The starting design is an 80-residue minibinder that lays three helices against a RelE/ParE family toxin of a type II toxin-antitoxin system from Armatimonas.

Target: MTWVVLRTERAEIDIDQLASRVARLRGPEYVGRWDEGLSVAIDSLADFPGPRSFPRNIEESERRRAEVRVRLYNGPDKKPATSVACHIFFALYDPTQGEETGRVLVLRVIGTRTQAASDVLKGTDSSNDEP

Starting design: MSRRPYTPEQEELIRRFDEALDRATDANNDHWKDEENGEDDPALAAALDRAMAEYQRVLRELSRALSPEDWREFEEELNA

Modelled complex:
């Protein structure tokens, strides 16, 4: 089975906002390495053993009526600071009949040390996050 | 003013959050290394699941202990 990895517009906005924060905290050379590593972390979701090797997020799966999983990106270093680590939330869609290619849709990319991460992990609030 | 003092309770939760994230980071690195070696060890996947669940639990506790203003300061800090 083959997977194609896609990113939503919201995920791209998330990445840009995080990159701006990382650049402010660590500087332009670091953010370059951070961004490159994040791209690898996203693109390699399709690699063996496949995107189902990552933890499932039950609450987001129910809210979105899709199989939602999460990959933790630790940053470009072995022991990153919590301020640069992030969650990659993605949904899986199996191939349609006659096809061998499934879709991995990156929904959100959220820093681990942010209020946004707390809001997503708490489940549904009265915010813009609706099922 | 650059940083407000946290209460002892807030500091303890921040410490537990940092520890839980560190453990999730380690489990994630082990899982990723196994993946790079072409392996799919279910014990490493299970360990990652447990570490992420604990991290999420601590994050929820911390979110109750920090105001929006506290979160702004917490996000600005450069720590691991």
């Amino acid at each position: 089975m083959t997977w194609v990895v896609l990113r939503t517009e919201r995920a791209e906005i998330d990445i840009d906002q995080l990159a701006s924060r990382v650049a402010r905290l660590r500087g332009p050379e670091y953010v370059g390495r951070w961004d490159e590593g994040l791209s690898v972390a996203i693109d390699s979701l399709a690699d063996f053993p496949g995107p189902r090797s990552f933890p499932r997020n039950i609450e987001e799966s129910e809210r979105r009526r899709a199989e939602v999983r999460v990959r933790l990106y630790n940053g470009p270093d072995k022991k990153p600071a919590t301020s640069v680590a992030c969650h990659i939330f993605f949904a899986l869609y199996d191939p349609t009949q006659g096809e061998e290619t499934g879709r991995v849709l990156v929904l959100r990319v959220i820093g681990t040390r942010t209020q946004a991460a707390s809001d997503v992990l708490k489940g549904t609030d009265s915010s813009n996050d609706e099922p | 003013m650059s940083r407000r003092p946290y209460t002892p309770e807030q500091e303890e939760l921040i410490r537990r959050f940092d520890e839980a994230l560190d453990r999730a980071t380690d489990a994630n690195n082990d899982h990723w290394k196994d993946e790079e070696n072409g392996e799919d060890d279910p014990a490493l996947a299970a360990a990652l699941d447990r570490a992420m669940a604990e991290y999420q639990r601590v994050l929820r506790e911390l979110s109750r202990a920090l105001s929006p203003e506290d979160w702004r300061e917490f996000e600005e800090e450069l720590n691991a």

Helix 1 runs along the target's strand at Arg71 to Tyr73 and the adjoining Asn74. Helix 2 reaches target His87 and the helix bearing Ala117, Ser118 and Leu121, while helix 3 covers target Arg113 to Gln115. All structures and effects here come from prediction, and none has been confirmed by experiment.

The first mutant, L21Y with L48N, is predicted to weaken binding. Originally, binder Leu21 rests against target Thr82 and Thr112, and binder Leu48 against target Pro55. Both edits make a nonpolar contact more polar, but the mutant cannot be placed reliably, so its own contacts are unknown.

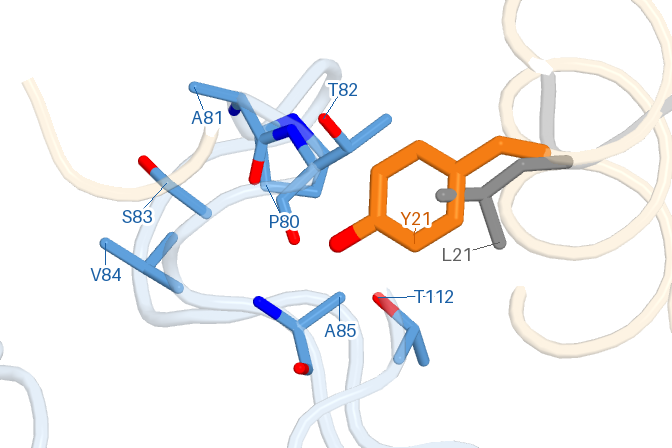
L21Y laid onto the earlier pose near target Thr82, Ser83 and Thr112, with the old side chain gray, the new one orange and target residues blue. The close-ups each come from a single predicted structure, whose polar contacts are dashed; the description keeps to bonds found in a majority of the models.

With T25E and E76D, predicted affinity increases greatly. Binder Thr25 lay against target Asn74 and Pro80. Glu25 keeps the backbone hydrogen bond to Asn74, trades Pro80 for Ala85 and adds a hydrogen bond to target Ser83, whose hydroxyl would suit a carboxylate. Binder Asp76 gives up the salt bridge that Glu76 made with target Arg24. The longer reach at 25 is the likelier source of the gain, though it is not tested alone. Both edits are carried forward in what is now the best design so far.

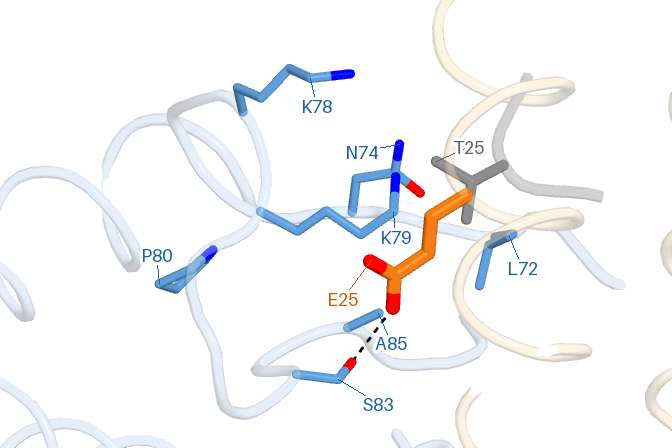
T25E beside target Asn74, Pro80, Ser83 and Ala85.

F17H with W32E sharply reduces predicted binding. Binder His17 still meets target Arg113, as the phenylalanine did. Binder Trp32 lay against target Ala41 and Arg71, whereas Glu32 offers only a salt bridge to Arg71, and the binder shifts. A charge pair may be a poor substitute for the broad indole face.

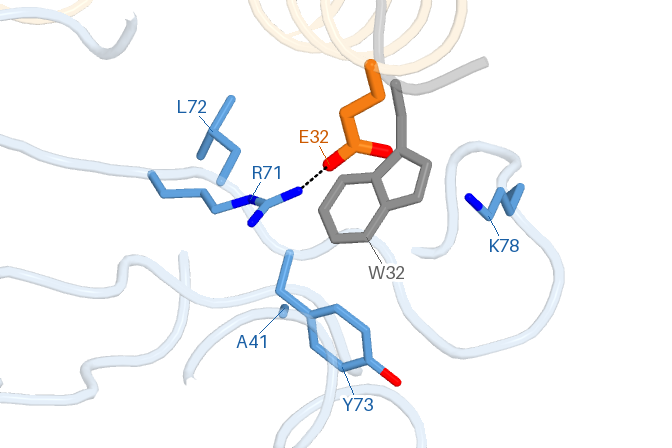
W32E near target Ala41, Arg71 and Tyr73.

Pairing L21Y with S63G lowers predicted affinity. Binder Leu21 sits against target Ser83 and Thr112, while Tyr21 contacts Leu72, Thr82 and Thr112. Position 63 only grazes the target with either residue, though glycine may loosen helix 2. Binder Glu25 and Asn28 both lose hydrogen bonds to target Asn74, so the ring may fit at its neighbours' expense.

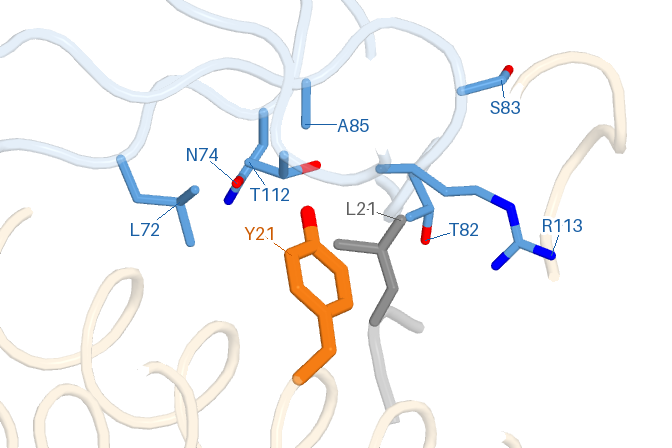
L21Y among target Leu72, Thr82, Ser83 and Thr112.

L21Y together with W71L is predicted to weaken binding severely. Binder Tyr21 meets target Thr82 and Thr112, and the same hydrogen bonds to Asn74 disappear. Binder Trp71 covered target Thr114 and Gln115, but the smaller leucine finds no lasting contact, and the binder moves. Losing that cover plausibly adds to the cost.

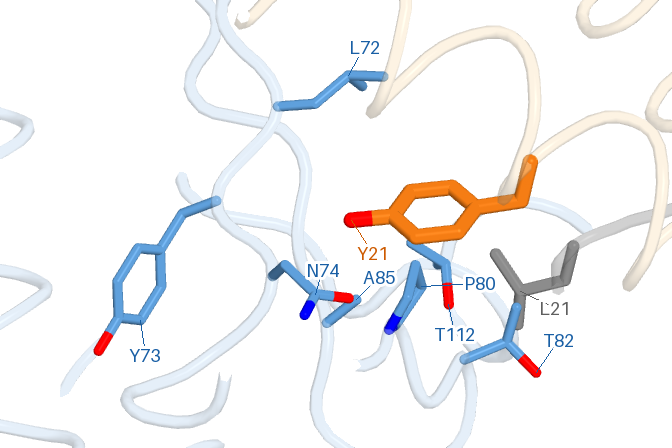
L21Y near target Asn74, Thr82 and Thr112.

For D18V with L21Y, predicted binding is again much reduced. Valine cannot make the salt bridge between binder Asp18 and target Arg113, and it is a poor helix former. No dependable complex emerges, leaving the two edits' effects unresolved.

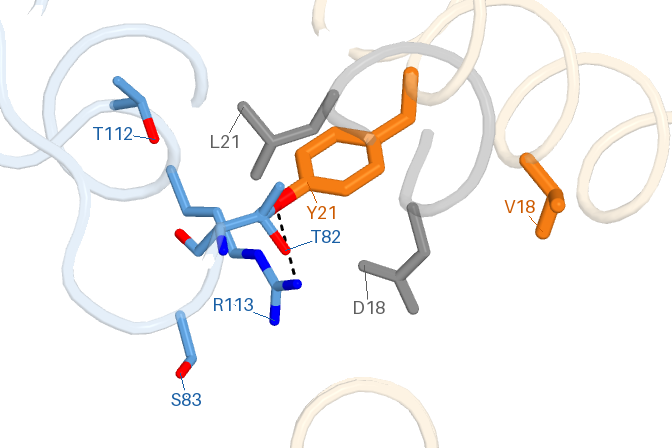
D18V and L21Y with target Thr82, Ser83, Thr112 and Arg113.

The mutant carrying E35L and D49S is predicted to strengthen binding. Binder Glu35 formed a salt bridge with target Arg71; Leu35 instead nestles against target Pro49 and Phe54, a nonpolar patch well suited to leucine. Binder Asp49 only brushed the target, and Ser49 has no persistent contact. Elsewhere, binder Ser63 gains a hydrogen bond to target Ser118. The hydrophobic fit is a reasonable explanation, although the edits arrive together. Both are kept, making this the best design so far and the parent of the mutants that follow.

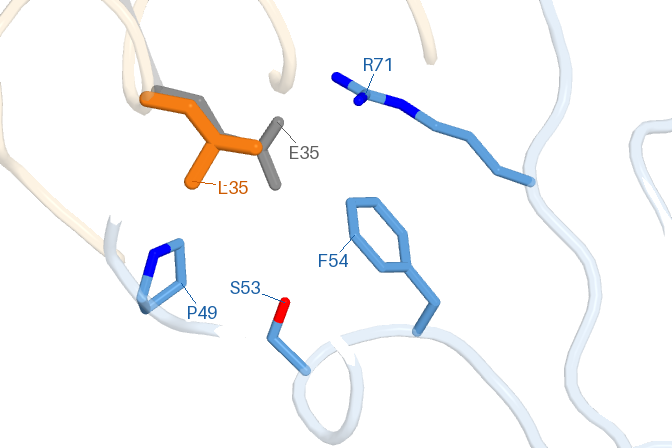
E35L beside target Pro49, Phe54 and Arg71.

Predicted affinity falls steeply with A24Y and E25Q. Binder Ala24 hardly reached target Leu72, whereas Tyr24 lies against it and hydrogen bonds to target His87. Binder Gln25 bonds to target Asn74 but leaves Ser83 and Ala85. The binder shifts, and its Asn28 loses hold of Asn74, suggesting that the new contacts displace a more favorable arrangement.

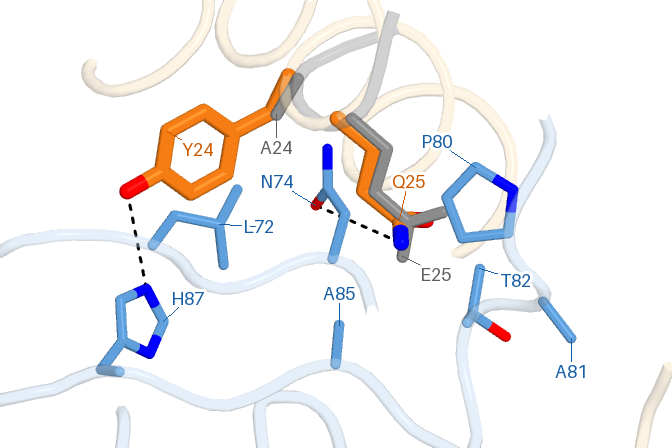
A24Y and E25Q near target Leu72, Asn74, Ala85 and His87.

D70E with R72Q brings a large decrease in predicted affinity. Neither helix 3 position holds a contact with the target, before or after. Binder Glu25 slips from target Ser83 and Ala85, but the contacts do not explain why.

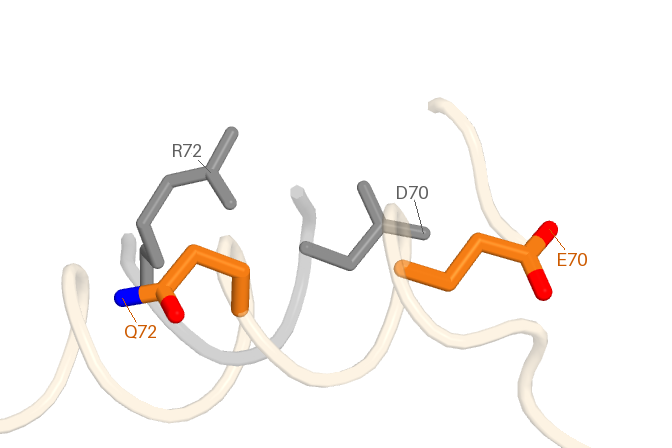
D70E and R72Q, with no target residue close enough to draw.

Combining W32E with E75G is predicted to weaken binding greatly. Binder Glu32 again keeps only a salt bridge to target Arg71, and the binder again moves. Binder Gly75 retains the backbone hydrogen bond to target Arg21 but loses the glutamate's contact with Thr114 and its bond to the Gln115 backbone. Two separate parts of the interface are thinned at once, and either could matter.

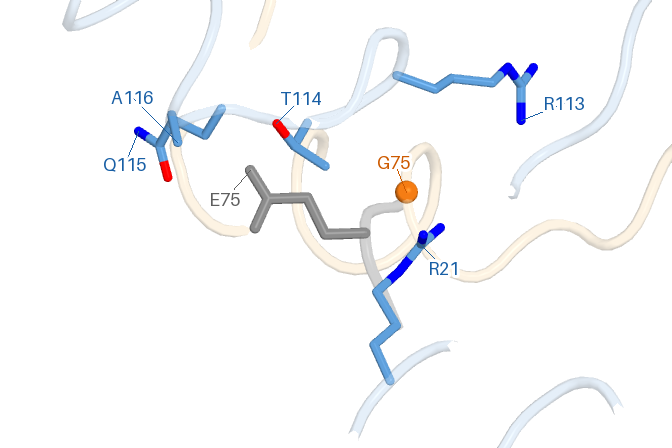
E75G near target Arg21, Thr114 and Gln115.

With L21H and L59F, predicted binding is reduced. Binder His21 hydrogen bonds to target Thr112 and exchanges Ser83 for Thr82, while binder Phe59 touches target Ala117 and Ser118 just as leucine did. Binder Glu25 moves from target Ser83 toward Pro80 and Ala81, and binder Tyr55 no longer rests on Thr112. The added hydrogen bond apparently does not pay for this rearrangement.

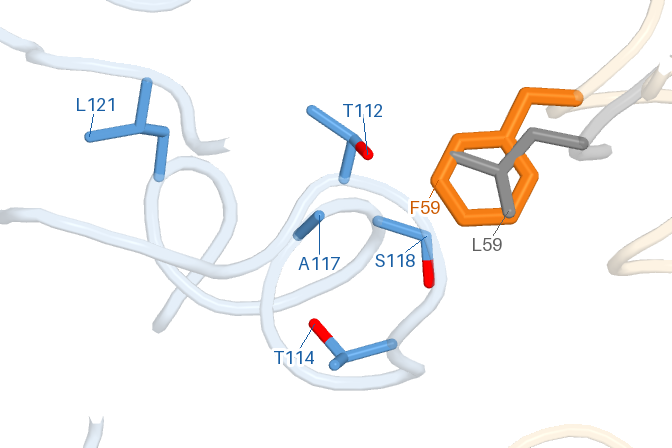
L59F beside target Ala117, Ser118 and Leu121.

R60A plus W71L lowers predicted affinity considerably. Binder Ala60 cannot form the salt bridge that Arg60 made with target Asp125. Binder Leu71 only skims target Gln115, where tryptophan covered both it and Thr114. Each shorter side chain gives up an interaction, so the loss may be shared.

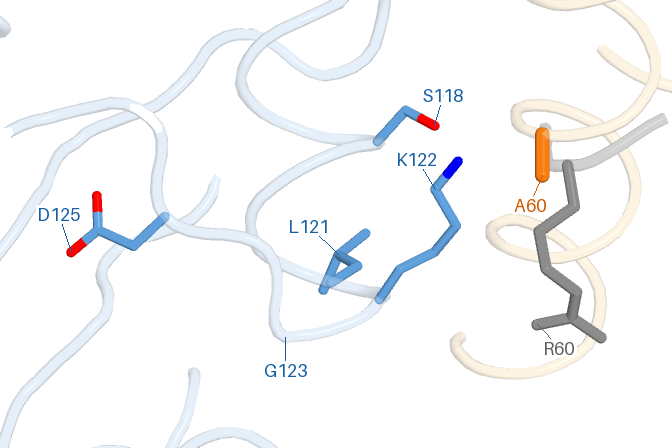
R60A near target Ser118, Lys122 and Asp125.

The L48Q and M52F mutant is predicted to bind far more weakly. By now binder Leu48 has no consistent target contact, and binder Met52 only just reaches target Leu72 and His87. These slight contacts do not account for the result, and the mutant gives no trustworthy complex to inspect.

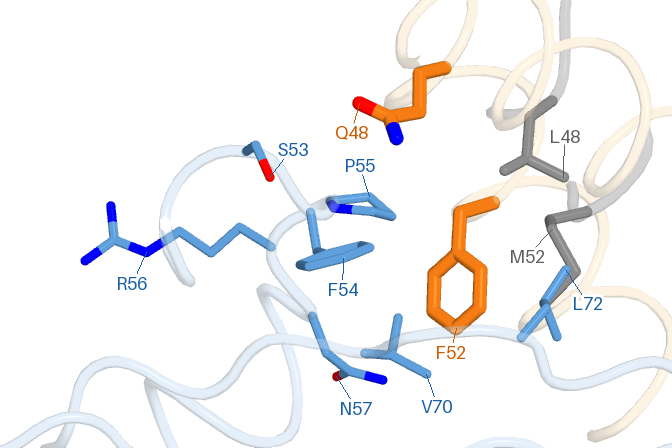
L48Q and M52F near target Phe54, Pro55 and Leu72.

N28V with L59W also reduces predicted binding heavily. Binder Asn28 hydrogen bonds to target Asn74 and the Leu72 backbone, which valine's side chain cannot do. Tryptophan may also be too bulky where binder Leu59 meets target Ala117 and Ser118. Both ideas remain inferences, since the mutant's placement is uncertain.

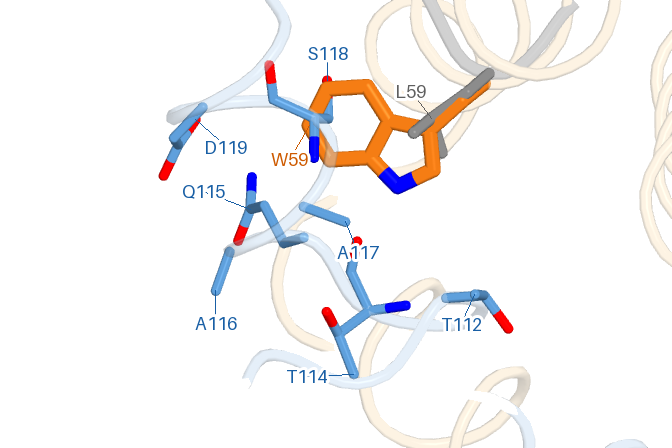
L59W laid onto the earlier pose near target Thr114, Ala117 and Ser118.

Under W71N and E75Q, predicted affinity decreases markedly. Binder Trp71 and Glu75 both engaged target Thr114 and Gln115. Asparagine lacks the indole's surface, and glutamine lacks the charge that may favor bonding to a backbone amide. The mutant has no credible docked structure to confirm either loss.

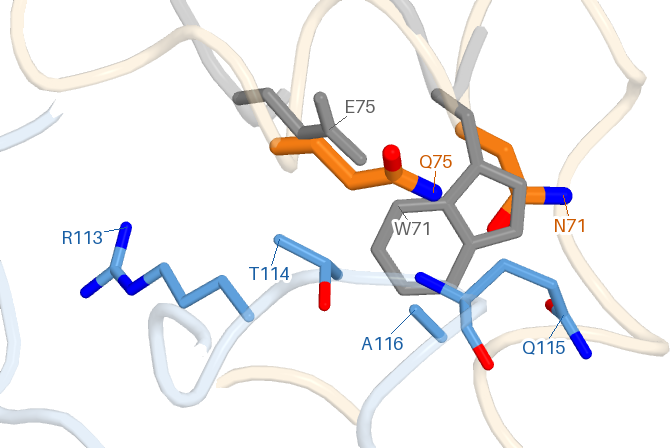
W71N and E75Q beside target Thr114 and Gln115.

N28V paired with L78F is predicted to weaken binding substantially. Binder Leu78 had rested on target Leu25, and valine again removes the hydrogen-bonding amide of binder Asn28. Once more the binding mode is unresolved. The same result with two different partner edits points toward N28V, without isolating it.

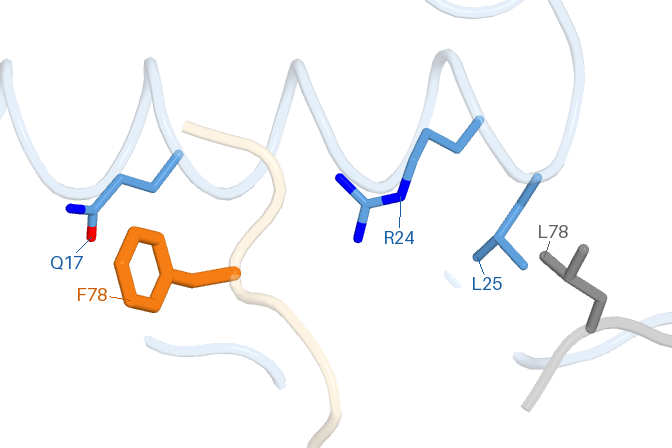
L78F laid onto the earlier pose near target Gln17, Arg24 and Leu25.

D26E with E39D leaves predicted binding much reduced. Both edits preserve charge. Binder position 26 stays clear of the target, and position 39 remains at the fringe of target Phe48. Binder Glu25 drifts from target Ser83 and Ala85, but nothing at the edited sites explains so large a change.

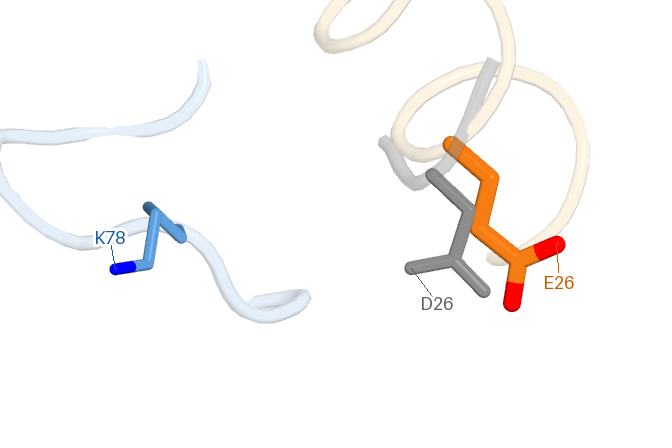
D26E near target Lys78.

The best design overall carries T25E, E35L, D49S and E76D. Its interface is modelled with confidence, and its predicted affinity is far above that of the start.

Final design: MSRRPYTPEQEELIRRFDEALDRAEDANNDHWKDLENGEDDPALAAALSRAMAEYQRVLRELSRALSPEDWREFEDELNA

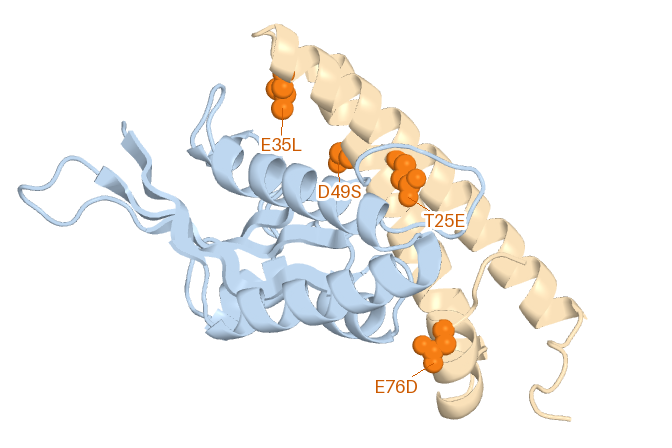
The final complex, with the target pale blue, the binder pale orange and side chains that differ from the start as orange spheres.

Although paired edits make individual assignments tentative, the predictions favor a polar centre on helix 1. Binder Glu25 reaches target Ser83 and Ala85, and binder Asn28 bonds to target Leu72 and Asn74. Beside these, they favor nonpolar bulk: binder Trp32 over target Ala41 and Arg71, and binder Leu35 on target Pro49 and Phe54.

On the other helices, the favored design has Tyr55 bonding to target His87 and Thr112, a position never varied, and Arg60 pairing with target Asp125. Its Trp71 and Glu75 hold target Thr114 and Gln115. Leucine remains the preferred residue at binder positions 21 and 59.

The predictions discourage rings at those two leucines, valine at 28 and smaller residues in place of either interface tryptophan. They also caution against adding contacts that pull Glu25 or Asn28 from their partners, and against assuming that conservative edits away from the interface are harmless.